# Designing a minibinder against rice ORR3

The binder covers a surface of ORR3, a two-component response regulator from Oryza sativa subsp. indica, where a helix lies beside a proline-containing loop and the start of another helix. The patch mixes hydrophobic side chains with small polar groups and positively charged arginines.

Target sequence: MSTKTVPEPEPHVLAVDDSIVDRTVISRLLRSSKYRVTTVDSGKRALEVLSLDRNVHMIITDYCMPEMTGFDLLKRVKESAELKEIPVVLMSSENSPTRIRRCLEEGAEDFLIKPVRPSDVSRLCNRVIMK

Starting binder, 72 residues: SEADRAAARYSAETLRRTYRRVRRFPGSRVAFDDFLEWARFIIGDPDVREWVRNSPKYGGLLAYAERQVAAQ

Backbone model:
Amino acid sequence: MSTKTVPEPEPHVLAVDDSIVDRTVISRLLRSSKYRVTTVDSGKRALEVLSLDRNVHMIITDYCMPEMTGFDLLKRVKESAELKEIPVVLMSSENSPTRIRRCLEEGAEDFLIKPVRPSDVSRLCNRVIMK
Amino acid sequence: SEADRAAARYSAETLRRTYRRVRRFPGSRVAFDDFLEWARFIIGDPDVREWVRNSPKYGGLLAYAERQVAAQ
Repeated sequence: MSTKTVPEPEPHVLAVDDSIVDRTVISRLLRSSKYRVTTVDSGKRALEVLSLDRNVHMIITDYCMPEMTGFDLLKRVKESAELKEIPVVLMSSENSPTRIRRCLEEGAEDFLIKPVRPSDVSRLCNRVIMK
Repeated sequence: SEADRAAARYSAETLRRTYRRVRRFPGSRVAFDDFLEWARFIIGDPDVREWVRNSPKYGGLLAYAERQVAAQ
């Protein structure tokens, strides 16, 4: 590959949420913070993207999704030798200390309560990019 | 698109809820900073901003939010 000017790509975030409204809001928040964003509507589709694209720097996923929850997705990512280094952030409209603790124990990078704030996104960017 | 309009409405309603907290707790810095944070997001996204501006329900709140952001 040439050593000519190659711009560093913006961090790539995979956003997972089965609600089209919530998915659109998080996508706009992430793009306003200069992320490249891929959105999918299920955990199963998230795993498909991860199998095809190794340039995902962070996964942000809703917790409550049909069939494969965000917790199930977290476990699948952390069980994979190839994917376990990708930070996984969960989102939920419920503030459940037990659920939060379980996600963090399973290796989640963070757990955010909806509505996710623009400052939450900025904080994640600083933490994830500095890796 | 309908998803984009729904997202704009969601953002505007979130702004309205933060404003109600500012009114309920006068002088709260936490409540006011939360309101400003959402105000700046809406103002900074042209599609969302223009949808909110043209909404009979939220346009006045946006005008107020714009003045508050400018005063910072």

Every structure and binding outcome here is predicted by computation, and none has been measured.

At the start, binder helix 1 lies along target I20, V21, T24 and V25 and reaches P115. Helix 2 meets target R28, L29 and the stretch from R117 to S119. Binder D4, D45 and D47 form salt bridges with target R28. Each candidate carries replacements in the binder and is compared with the template, the best design so far.

## 1. A6G

A6G reduces predicted binding. In helix 1, the alanine methyl rests against target V21, which glycine hardly reaches. The cost may come from lost hydrophobic contact, glycine's weaker preference for helices, or both. The starting design remains the template.

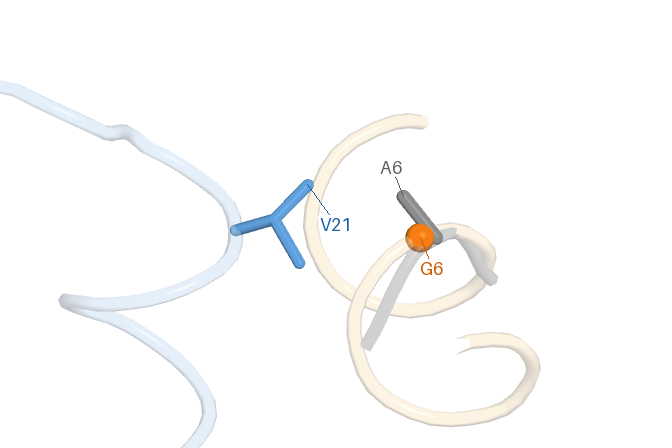
A6G beside target V21, with the old side chain in gray, the new in orange and the target's residues in blue. Throughout, dashed lines are the polar contacts of just the one model drawn; some don't hold up in repeat predictions, and the text doesn't count them.

## 2. D34W

With D34W, the candidate outperforms the template in silico. This helix 2 position trades a salt bridge with target R117 for packing against it, plausibly because a broad indole ring suits arginine's flat guanidinium group. Binder E37 takes over the salt bridge, while binder W38 gains contact with target L29 and binder F41 with target S32. D34W is carried forward.

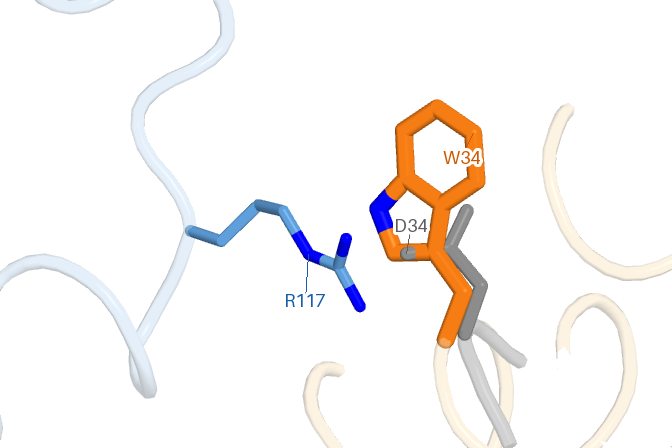
D34W beside target R117.

## 3. W34A and V48I

Together, W34A and V48I leave predicted binding essentially unchanged. Alanine gives up most of the contact with target R117, although binder E37 now packs there. In helix 3, isoleucine lies against target R28 as valine does. The replacements could be individually neutral or could offset each other, and neither is kept.

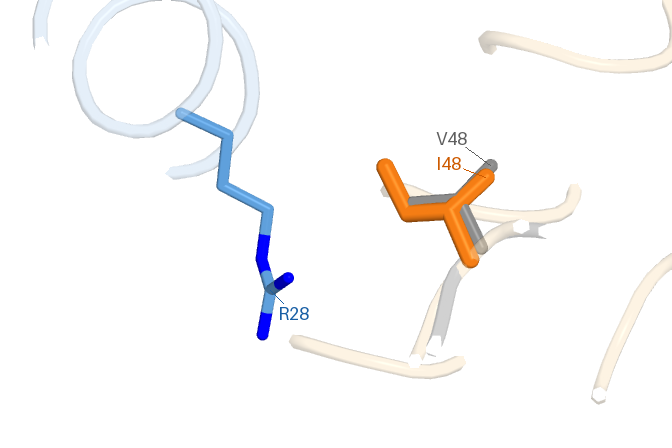
V48I beside target R28.

## 4. D4E

D4E makes a far poorer predicted binder. Either acid forms a salt bridge from helix 1 to target R28, but with glutamate, binder A6 loses its packing with target V21 and binder V48 with R28. The extra methylene may shift the binder to accommodate the bridge, so conserving charge need not conserve fit. The template keeps D4.

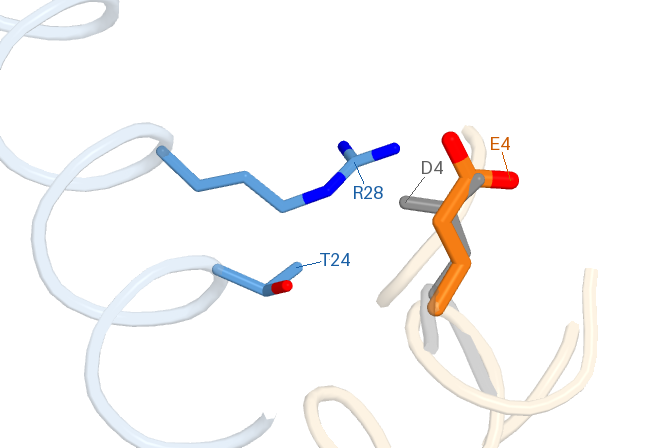
D4E with target T24 and R28.

## 5. E37M and D45E

The candidate carrying E37M and D45E is much less likely to bind, by the model. In the template, binder E37 pairs with target R117, touches P118 and hydrogen-bonds to S119, while D45, in a binder loop, pairs with target R28. The candidate cannot be placed reliably on the target. Methionine's inability to make glutamate's polar contacts is a plausible cause, but the longer acid at 45 may contribute. Both are discarded.

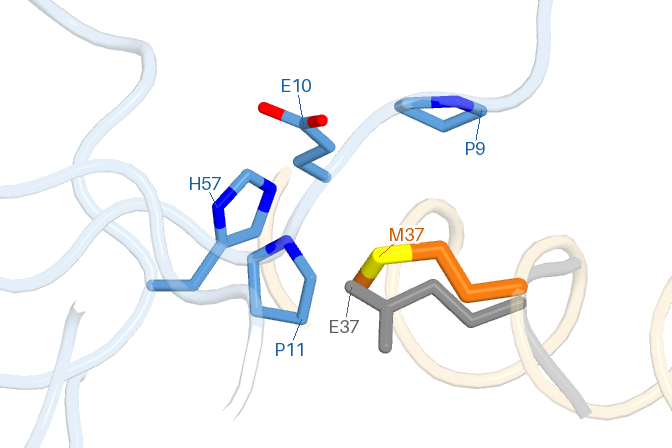
E37M with target P9, E10, P11 and H57, the old binder superimposed on the new pose.

## 6. T14I and W34D

Combining T14I with W34D leaves predicted binding about level. Isoleucine in helix 1 settles against target P115, which threonine only grazes, while aspartate largely loses hold of target R117. Binder W38 exchanges target L29 for V116 and R117, and packing at target V21 and S32 is also lost. A gain at 14 may balance a loss at 34. The template stands.

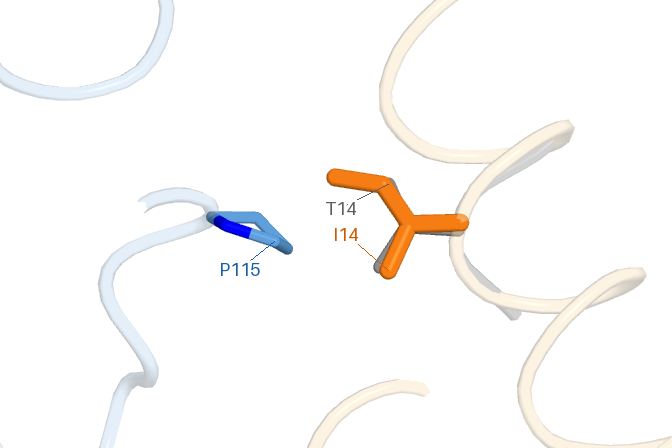
T14I beside target P115.

## 7. E37Y and W38F

E37Y with W38F sharply reduces predicted binding. The pair removes the acid that engages target R117 and S119, and shrinks the ring lying against target L29 and P118. No dependable binding arrangement emerges, and the damage cannot be assigned to either replacement alone. Neither is adopted.

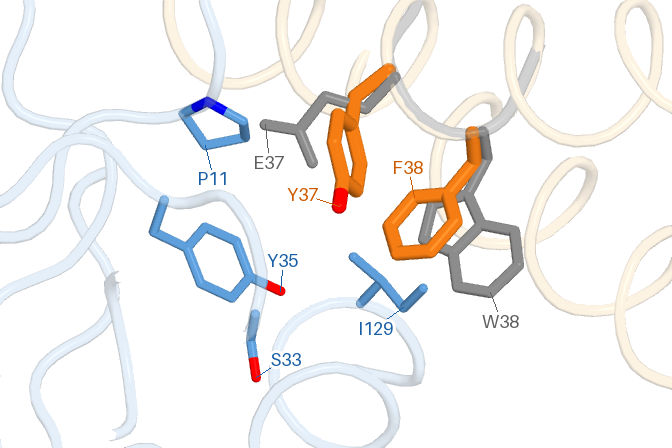
E37Y and W38F with target P11, S33, Y35 and I129, the old binder superimposed on the new pose.

## 8. D33N and V48I

D33N and V48I yield a better predicted binder. Position 33, in helix 2, has no stable target contact before or after, and position 48 stays against target R28, so the contacts do not explain the gain. Removing a charge or adding hydrophobic bulk might help, but neither is tested alone. Both enter the template.

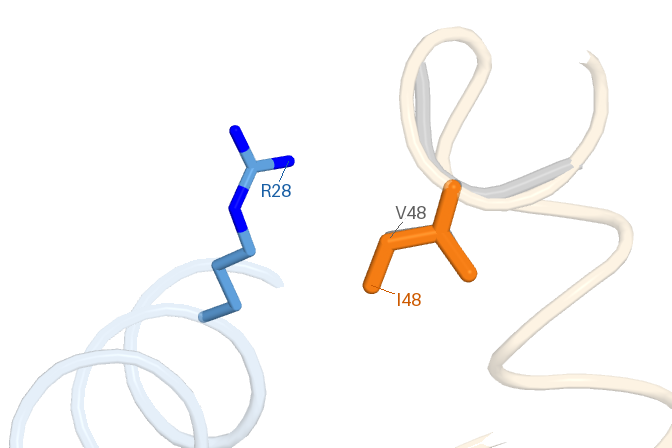
V48I next to target R28.

## 9. F41V

F41V underperforms in silico by a wide margin. From helix 2, phenylalanine spans target R28, L29 and S32, whereas the valine candidate has no reliably predicted position on the target. A short, beta-branched side chain probably cannot fill the ring's space at the middle of the interface. F41 stays.

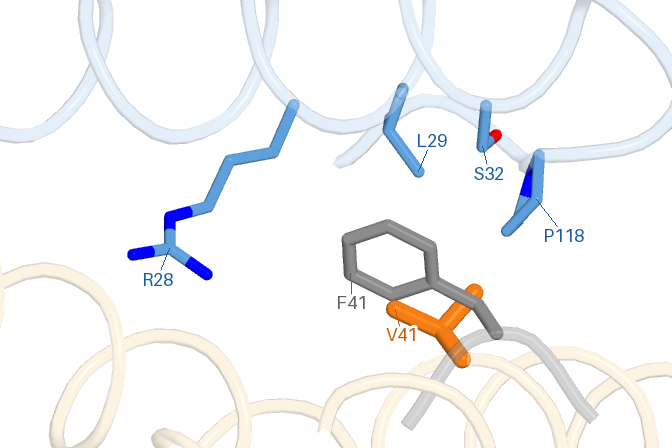
F41V with target R28, L29, S32 and P118.

## 10. W34D

On its own, W34D reduces predicted binding. A salt bridge to target R117 replaces the ring's packing, but binder A6, Y10 and E37 lose packing with target V21, P115 and S119, respectively. This agrees with candidate 2: tryptophan appears to seat the binder better than aspartate does, despite the appeal of opposite charges. The template retains W34.

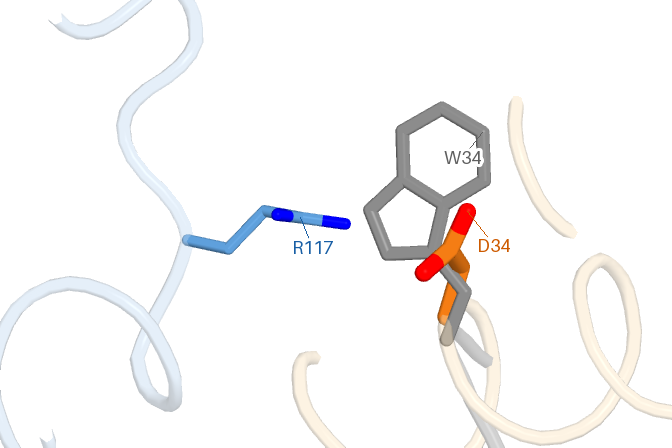
W34D beside target R117.

## 11. W34Q and W38I

With W34Q and W38I, the model finds binding far less likely. Helix 2 loses the rings that cover target R117, L29 and P118, and the resulting complex is too uncertain to interpret. Like candidate 7, this one shrinks W38, which suggests that its bulk matters, although each includes another replacement. The template is unchanged.

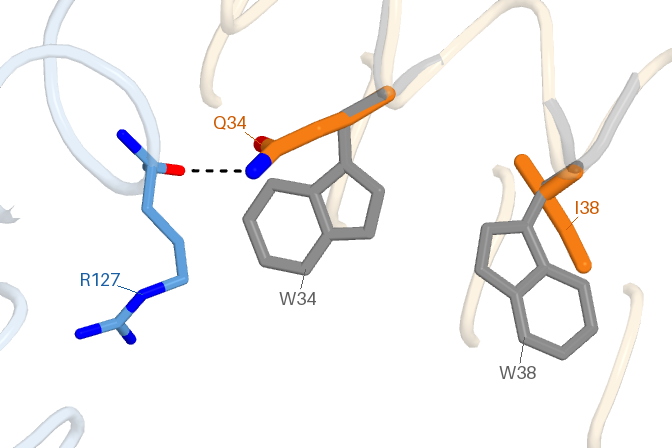
W38I and W34Q with target R127, the old binder superimposed on the new pose.

## 12. R17W

R17W gives a poorer predicted binder. Neither side chain at this helix 1 position touches the target consistently, yet binder Y10 loses packing with target P115, and binder E37 with target S119. The effect seems indirect, and the contacts do not reveal its origin. R17 is retained.

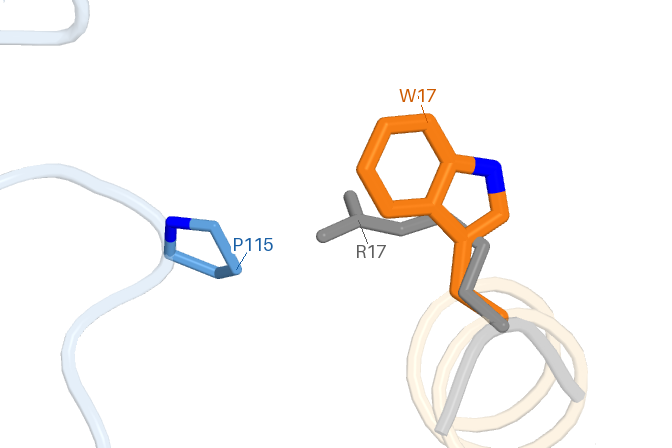
R17W with target P115.

## 13. S11F

S11F improves predicted binding. Serine in helix 1 only brushes target V25, whereas phenylalanine reaches across V25, R28 and L29. The ring probably fills unused space over the target helix, burying nonpolar surface. Binder Y10 leaves target V21, but binder E37 adds packing with target R117, and W38 with V116 and R117. S11F joins the template.

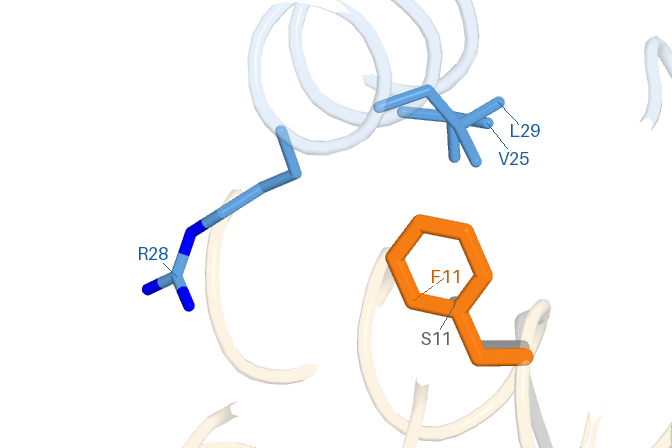
S11F with target V25, R28 and L29.

## 14. D45Q and D47Y

After D45Q and D47Y, predicted binding is about the same. Glutamine gives up the loop's salt bridge and merely skims target R28 and S32. In helix 3, tyrosine makes as little contact with R28 as the template's aspartate. The bridge from D45 thus appears dispensable in this setting, perhaps because binder D4 still pairs with R28. Neither replacement is kept.

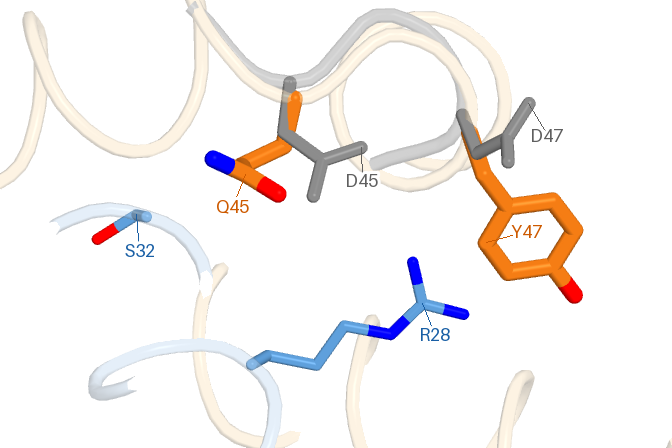
D45Q and D47Y with target R28 and S32.

## 15. T14L and W34Q

T14L with W34Q slightly outperforms the template in silico. Leucine maintains contact with target P115, and glutamine with target R117, although binder Y10 loses P115 and binder E37 loses its salt bridge. Leucine may suit the nonpolar proline ring, and its own helix, better than threonine, but its contribution is not isolated. The tolerance of glutamine here also points toward W38I as the trouble in candidate 11. Both replacements are carried forward.

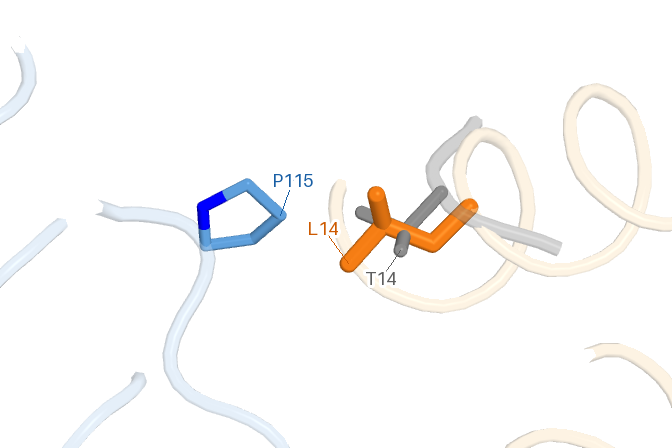
T14L beside target P115.

## 16. A3Q

A3Q makes no appreciable difference to predicted binding. Near the start of helix 1, both alanine and glutamine rest on target I20. The longer polar side chain finds no new partner at this edge of the interface, and the template keeps alanine.

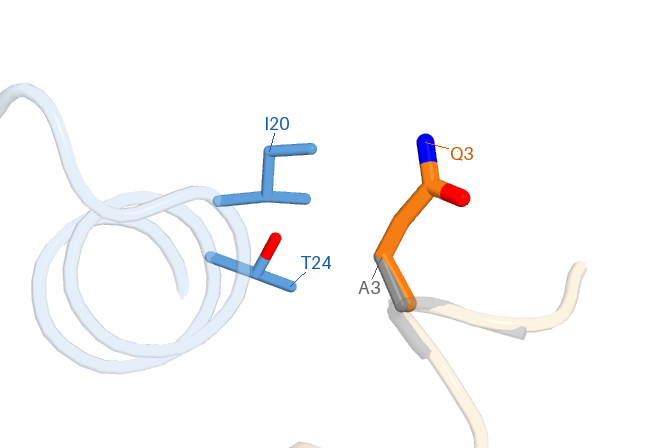
A3Q with target I20 and T24.

## 17. A3L and D45F

A3L plus D45F is less likely to bind, by the model. Leucine extends from target I20 to V21 and T24, while binder A6 and A7 lose their packing on those same added residues. Phenylalanine exchanges the salt bridge with target R28 for packing against R28 and S32. The added bulk may displace close contacts nearby, though either replacement could be responsible. Both are dropped.

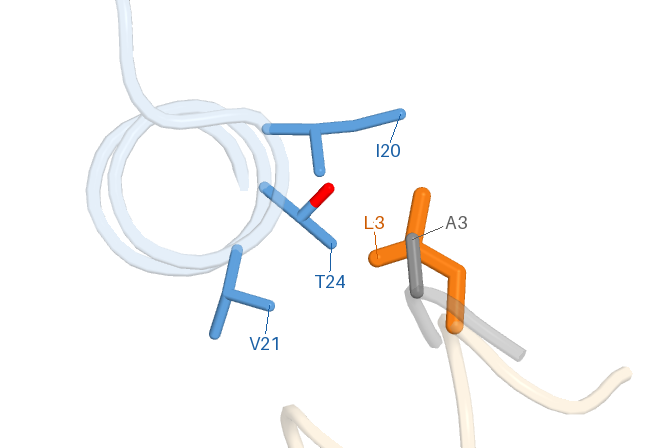
A3L with target I20, V21 and T24.

## 18. D4E and F41I

Pairing D4E with F41I reduces predicted binding. Glutamate preserves the salt bridge to target R28, while isoleucine holds target L29 and P118 but loses R28 and S32. Binder F11 and W38 also lose target L29, binder I48 loses R28, and binder R21 comes close to the like-charged target R117. The result echoes candidates 4 and 9, though the drop is smaller, and both replacements may contribute. Neither is adopted.

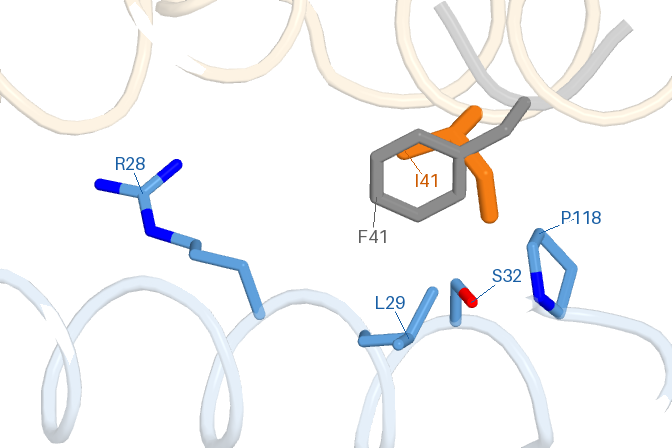
F41I with target R28, L29, S32 and P118.

## The resulting design

The best design is candidate 15, a far better predicted binder than the start, with a confidently modelled interface. It differs from the starting sequence by S11F, T14L, D33N, D34Q and V48I.

Final sequence: SEADRAAARYFAELLRRTYRRVRRFPGSRVAFNQFLEWARFIIGDPDIREWVRNSPKYGGLLAYAERQVAAQ

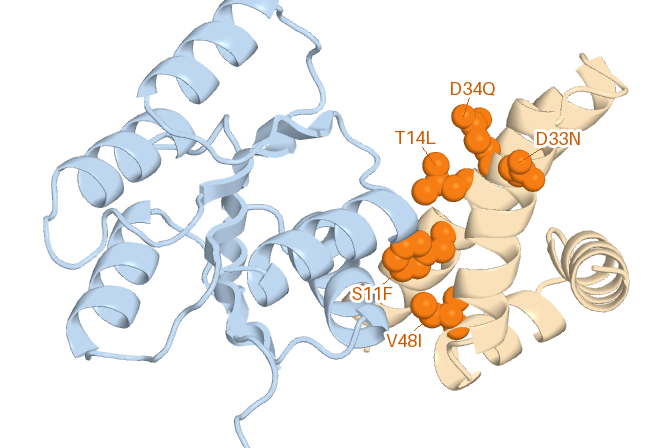
The whole final complex, with the target in pale blue, the binder in pale orange and side chains that differ from the start as orange spheres.

## What this target wants

The predictions favor an aromatic core of binder F11, W38 and F41, gathered around target L29 and extending to V25, R28 and P118. Single replacements support phenylalanine at 11 and 41, while the case for W38 rests on paired changes.

Around this core, they favor the short acid D4 facing target R28, and E37 hydrogen-bonding to target S119, although E37 is never changed alone. Alanines at binder 3, 6 and 7 fit closely against the target helix, with glutamine tolerated at 3. Leucine at 14 and isoleucine at 48 suit target P115 and R28, respectively, but neither has an isolated benefit. At binder 34, facing target R117, tryptophan is preferred to aspartate, and glutamine serves alongside L14. The acids at 45 and 47 appear less essential.

The predictions argue against glycine at binder 6, a longer acid at 4, tryptophan at 17 and smaller side chains at 38 or 41. They also counsel caution about removing the acid at 37 or adding hydrophobic bulk at 3 and 45 together. Extra bulk is favored where it appears to fill open space while leaving the core's contacts intact.